# Tuning a minibinder against a MaoC/PaaZ domain protein

The target is a MaoC/PaaZ C-terminal domain-containing protein from Mycobacteriales.

Target sequence: MPDRYTFDEIPQRLGSTFVSPWITVDQRRLELFDEATFYVRDDYEWDVDSFPDGMIEGFHLLALIPYLVSTTARLHDPNAFAMNYGLDRVRFVTPVFVGQKLRARGEVTEIKQKNGGYLILTEFVGEVQGHDRPGFTAALWVLVLPRVPDDLTA

Starting binder: DYSDYARAAEENFGGLPGFSRIVSLVREQANGDPAYAFYVNDLLNAARRARYRRDPASLARLRRKIARVAERYGFSDAELAELEDAILEAFGLN

Predicted starting complex, target first:
Amino acid sequence: MPDRYTFDEIPQRLGSTFVSPWITVDQRRLELFDEATFYVRDDYEWDVDSFPDGMIEGFHLLALIPYLVSTTARLHDPNAFAMNYGLDRVRFVTPVFVGQKLRARGEVTEIKQKNGGYLILTEFVGEVQGHDRPGFTAALWVLVLPRVPDDLTA
Amino acid sequence: DYSDYARAAEENFGGLPGFSRIVSLVREQANGDPAYAFYVNDLLNAARRARYRRDPASLARLRRKIARVAERYGFSDAELAELEDAILEAFGLN
Repeated sequence: MPDRYTFDEIPQRLGSTFVSPWITVDQRRLELFDEATFYVRDDYEWDVDSFPDGMIEGFHLLALIPYLVSTTARLHDPNAFAMNYGLDRVRFVTPVFVGQKLRARGEVTEIKQKNGGYLILTEFVGEVQGHDRPGFTAALWVLVLPRVPDDLTA
Repeated sequence: DYSDYARAAEENFGGLPGFSRIVSLVREQANGDPAYAFYVNDLLNAARRARYRRDPASLARLRRKIARVAERYGFSDAELAELEDAILEAFGLN
């Protein structure tokens, strides 16, 4: 069960660490992401040497981060909402292939106040099972804002 | 680093009947070129994709990649046929 926290508890998250479960991107998921992002691997002019088969595209790896975080910690507050704000220091360190086991290790390293809410920076390492070097590293800013009450509810 | 590709291939395909044969067929022709690991991993992943899609385009892509590896390492026609047969058999594409 992921740790749940409320908006008022956000400042207490500074320094929190987590490790997600292992997941696998299978061929089906790779194909779905390609389709969703309009990536064409069989383009005759570009296909021969441009991208190894089975390699998980870097943006696909990044797209896994919100899910992986959600397995360990989750904002649970009906009066707040969260959205991705930005990415910093993204590096694709080693190739990751379909079938390899991947997880996220993270630490909340910065929390700022912004627009009546919080801007939260989490540093991530995308680990590959059995490997010394990660598949990727990245930092993700999440903006959490209070939900505006419906003051016209009369 | 080519060791990442060799590891990925072993992890994903090391239990596949015929894996060691496919690796040996490419490695023996590579004459010490460590890049063989990249090409073996690429061929195996292309074959897995062809098995998943079961369409002419993905199979054609696999055959093109096999031919390119064969050209890179100077395969004879018989050696190319052997590599192709080994890959197609391992993935049930024959």

All structures here are computer models, and all binding effects are predicted from them rather than measured.

## 1. A8S and R48G

In the starting binder, our first incumbent, A8 on helix 1 rests against target F97. R48 on helix 3 lies against target V98 and hydrogen-bonds to its backbone.

The double mutant ranks far lower. S8 still meets F97, but G48 makes no lasting contact. Glycine removes the arginine's interactions and tends to loosen a helix, making it the likelier culprit, though a polar serine beside an aromatic ring may also be costly.

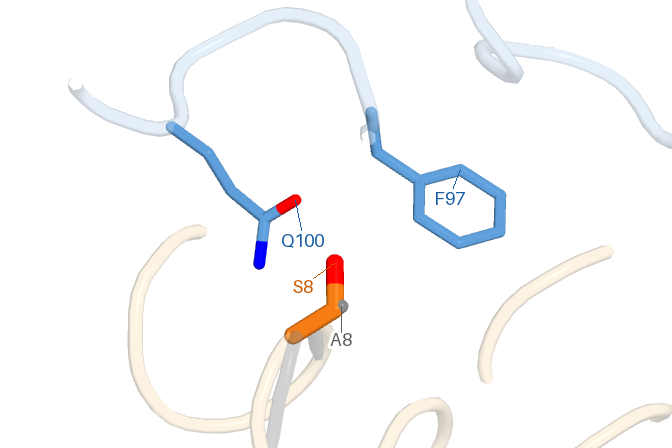
Binder mutation A8S near target F97 and Q100, with the old side chain gray, the new one orange and target residues blue. Dashes in these pictures mark polar contacts in a single prediction; only those that persist from model to model count as bonds in the text.

## 2. Y5I

Binder Y5, on helix 1, packs against P95 and F97 in a target loop.

Isoleucine is predicted to impair binding. It only grazes those residues, and binder A8 slips from F97 toward Q100. A broad aromatic ring probably covers this patch in a way that a shorter, branched side chain cannot.

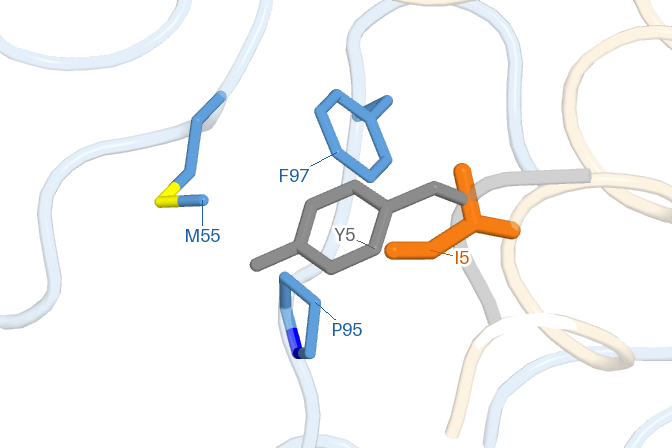
Y5I with target M55, P95 and F97.

## 3. N45D

Binder N45, on helix 3, sits against target D53 and G54.

Predicted affinity decreases sharply with aspartate. The mutant cannot be placed reliably on the target, so its contacts are unknown. Because the two side chains are nearly the same shape, the likely problem is a negative charge pressed against target D53.

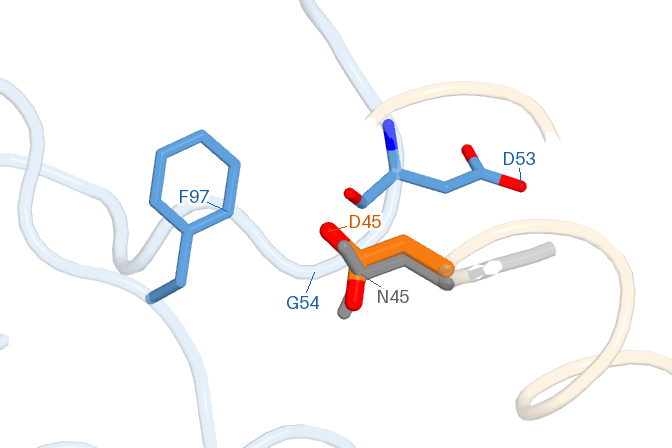
N45D with target D53, G54 and F97.

## 4. N12V and F38M

Binder N12, on helix 1, hydrogen-bonds to the backbone of target V98 and touches G99. F38, on helix 3, leans on target P52.

This mutant ranks higher and becomes the incumbent. V12 gives up the hydrogen bond but fits against target G99 and Q100, while M38 lies on target V48 and D49. Binder Y39 and D42 also reach target V48. Better nonpolar packing may explain the gain, but neither mutation can be credited alone.

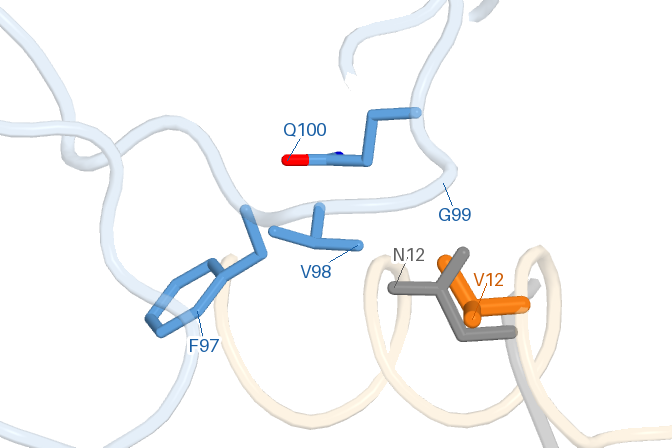
N12V with target F97, V98, G99 and Q100.

## 5. A46H

The methyl group of binder A46, on helix 3, touches target D53.

Histidine is expected to reduce affinity. It still contacts D53, but binder R49 leaves target Q27 and E31 and pairs with D53. The larger ring may crowd this spot and disturb the neighboring arginine.

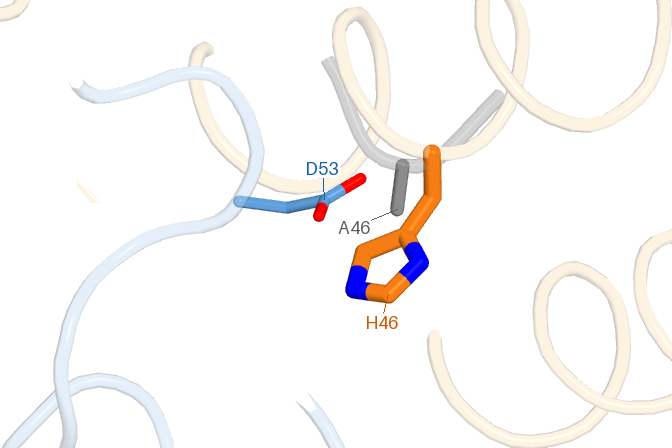
A46H beside target D53.

## 6. E11Q and R68Y

Binder E11, on helix 1, hydrogen-bonds to target Q100 and H131. In the incumbent, R68 on helix 4 forms a salt bridge with target E45 and lies against W46.

Together the mutations are predicted to impair binding severely. Q11 keeps both hydrogen bonds and adds one to the backbone of target Q129. Y68 finds no stable partner, and binder M38 and Y39 come away from target V48. Losing the arginine's hold on an acidic loop is a plausible cause, although removing the charge at position 11 could matter too.

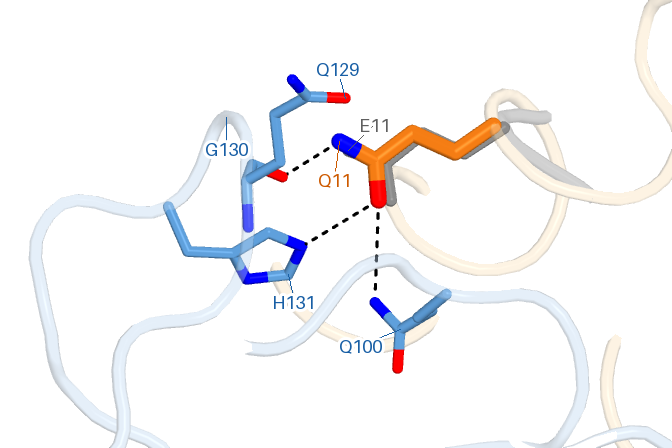
E11Q with target Q100, Q129, G130 and H131.

## 7. D42H

Binder D42, on helix 3, touches target V48 and hydrogen-bonds to the backbone of target D53, despite lying near that residue's negative charge.

The histidine mutant ranks lower. H42 rests on target P52 without the hydrogen bond, and binder M38 loses target V48 and D49. The aspartate's compact fit and backbone bond appear to outweigh the nearby repulsion.

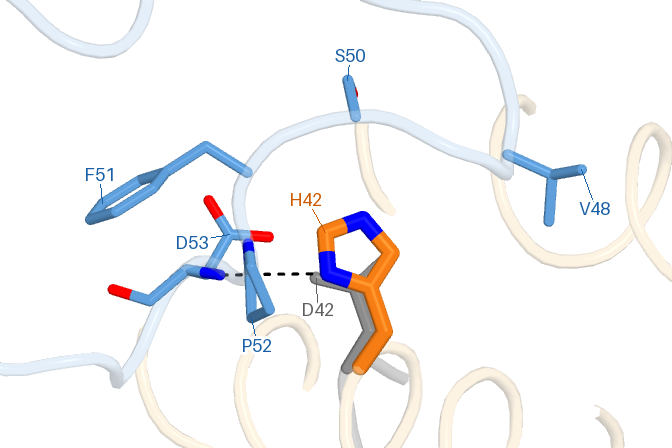
D42H with target V48, P52, D53 and neighboring residues.

## 8. R48Q

Binder R48 still packs against target V98 and bonds to its backbone. Here it alone changes, to glutamine.

Predicted affinity decreases. Q48 merely brushes target Q27 and V98, probably because it is too short to reproduce the arginine's contacts. This supports the suspicion that losing R48 contributed to the first mutant's result.

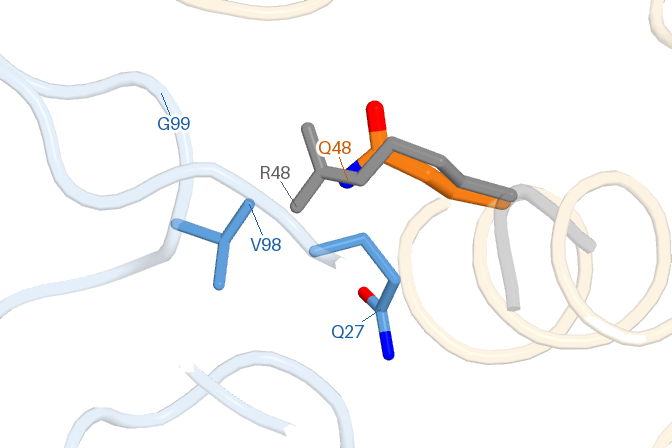
R48Q with target Q27, V98 and G99.

## 9. R7A and V12M

On helix 1, binder R7 lies against target H131, and V12 against target G99 and Q100.

The pair is expected to reduce affinity. M12 keeps the valine's partners, whereas A7 hardly reaches H131. Lost packing on the histidine is the visible explanation, but a cost from the longer methionine cannot be excluded.

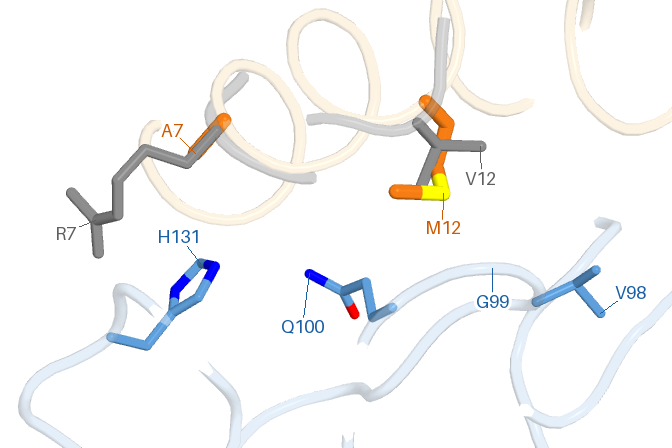
V12M and R7A with target V98, G99, Q100 and H131.

## 10. V12K and D42Y

This mutant replaces binder V12, which packs against target G99 and Q100, and binder D42, which touches target V48 and bonds to the D53 backbone.

It ranks far below the incumbent. No dependable binding pose emerges, so there are no contacts to explain the drop. Introducing a long, charged side chain at one site and a bulky ring at another may disrupt both.

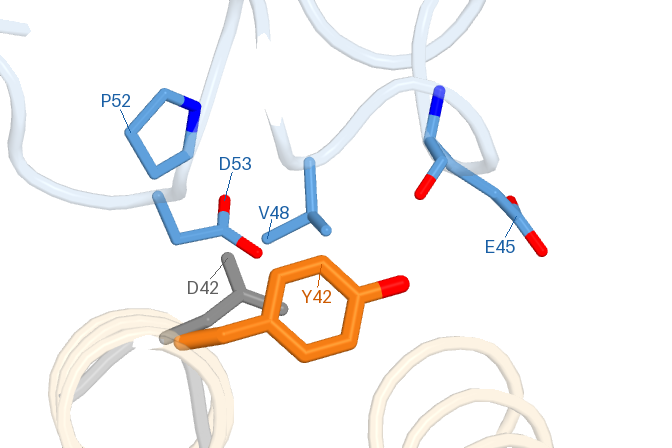
D42Y with target E45, V48, P52 and D53, the mutant laid onto the earlier design's pose.

## 11. R7F and R61E

Binder R7 touches target H131. R61, on helix 4, forms salt bridges with the target's D42 and D53 and rests against its E45.

These mutations are predicted to impair binding. F7 packs against target G130 and H131, but binder E11 loses its hydrogen bonds to Q100 and H131. E61 touches target Y44 and has neither salt bridge. Reversing a charge among acidic residues is probably unfavorable, and the phenylalanine may separately disturb E11.

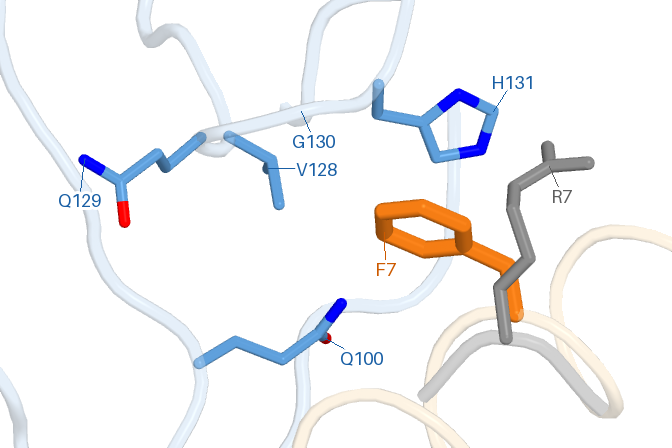
R7F with target Q100, G130, H131 and neighboring residues.

## 12. E11D

Binder E11 hydrogen-bonds to target Q100 and H131. Aspartate keeps its charge on a side chain one carbon shorter.

Predicted affinity increases, and this mutant becomes the incumbent. D11 retains both bonds, while binder D4 regains a contact with target P95 and binder R48 adds a hydrogen bond to target Q27. The shorter acid may let the binder settle more snugly, with less side-chain flexibility to give up.

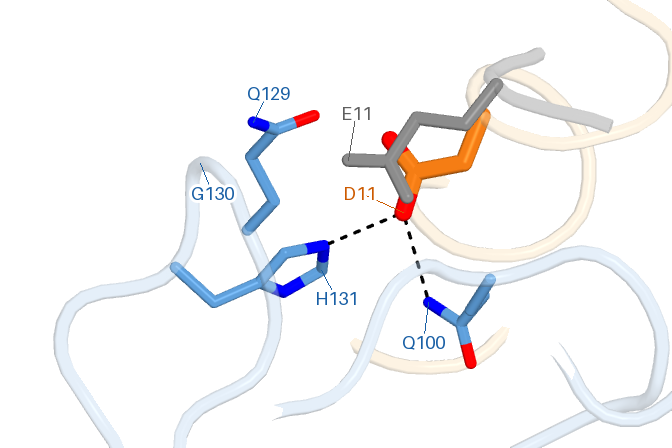
E11D with target Q100, Q129, G130 and H131.

## 13. D42Y

Tyrosine now replaces binder D42 as a single mutation. In the new incumbent, the aspartate still contacts target V48 and the D53 backbone.

The mutant ranks lower. Like histidine, Y42 moves onto target P52 and forfeits the hydrogen bond, and binder M38 and Y39 lose target V48. Rings seem to fit poorly here. The drop is milder than for mutant 10, suggesting that V12K added to that loss, although the backgrounds differ at position 11.

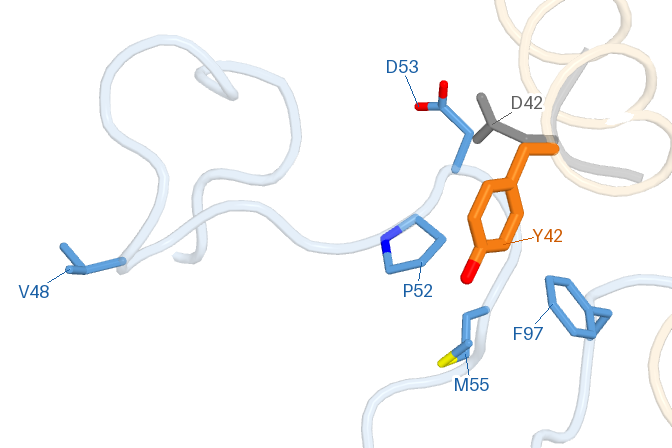
D42Y with target V48, P52, D53, M55 and F97.

## 14. R53K

Binder R53, on helix 3, forms a salt bridge with E31 on a target helix.

With lysine, predicted affinity is essentially unchanged, and the incumbent stays. K53 makes the same salt bridge, so either positive side chain appears to serve.

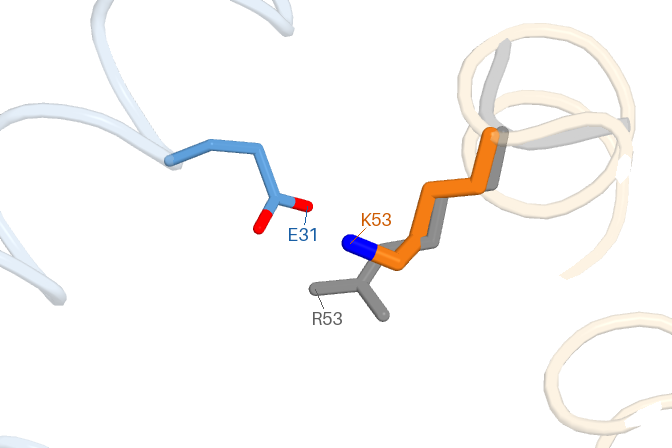
R53K beside target E31.

## 15. R64A and R68L

On helix 4 of the incumbent, R64 forms a salt bridge with target E45, and R68 rests against target W46.

Replacing both is expected to reduce affinity. L68 still meets W46, but A64 has no persistent contact, and binder M38 and D42 lose target V48. Removing two positive charges probably loosens the hold on this acidic loop, though their individual contributions are unresolved.

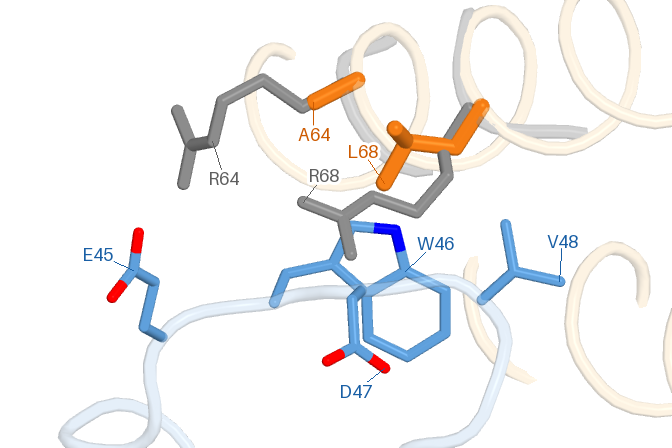
R68L and R64A with target E45, W46, D47 and V48.

## 16. R49E

Binder R49, on helix 3, packs against target Q27 and forms salt bridges with the target's E31 and D42.

Glutamate is predicted to impair binding. E49 loses these contacts and sits near the like charges of target E31 and D53. Trading attraction for repulsion is the likely reason.

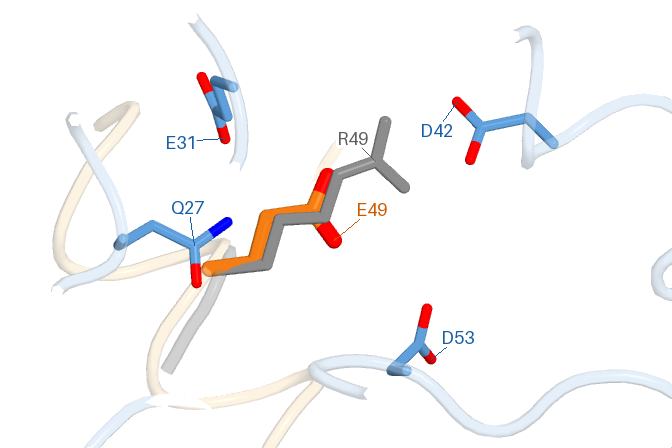
R49E with target Q27, E31, D42 and D53.

## The resulting design

The best design is mutant 12, which carries E11D, N12V and F38M. It ranks higher than the starting binder, and its interface is modelled with confidence.

Final binder: DYSDYARAAEDVFGGLPGFSRIVSLVREQANGDPAYAMYVNDLLNAARRARYRRDPASLARLRRKIARVAERYGFSDAELAELEDAILEAFGLN

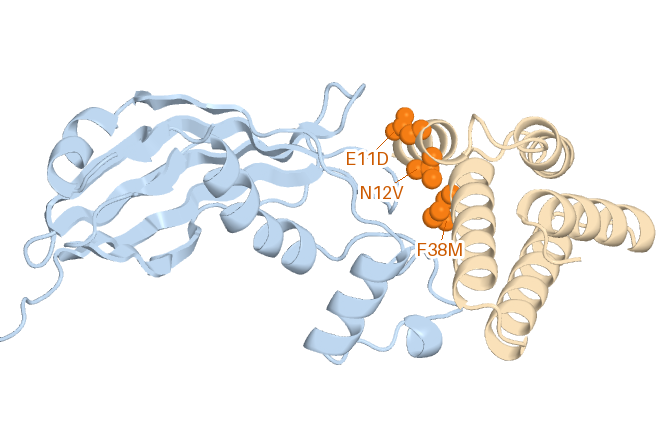
The final complex, with the target pale blue, the binder pale orange and side chains that differ from the start as orange spheres.

## What this target wants from a binder

On binder helix 1, the predictions favor aromatic Y5 over target P95 and F97, and a short acid, D11, bonded to target Q100 and H131. They also support keeping R7 and A8, though these were changed only alongside other residues. V12 and helix 3's M38 are favored as a pair, packing against the target loops around G99 and V48.

On helix 3, the predictions favor small side chains near target D53: D42 for its backbone hydrogen bond, neutral N45 and compact A46. Binder R48 supplies the reach to target V98 and Q27. Facing the target's acids, positive charge is preferred, with arginine at binder position 49 and arginine or lysine at 53. Paired mutations suggest the same for R61, R64 and R68 on helix 4.

The changes to avoid, according to these predictions, are rings at binder positions 42 and 46, shorter side chains at 5 and 48, and negative charge at 45, 49 and probably 61.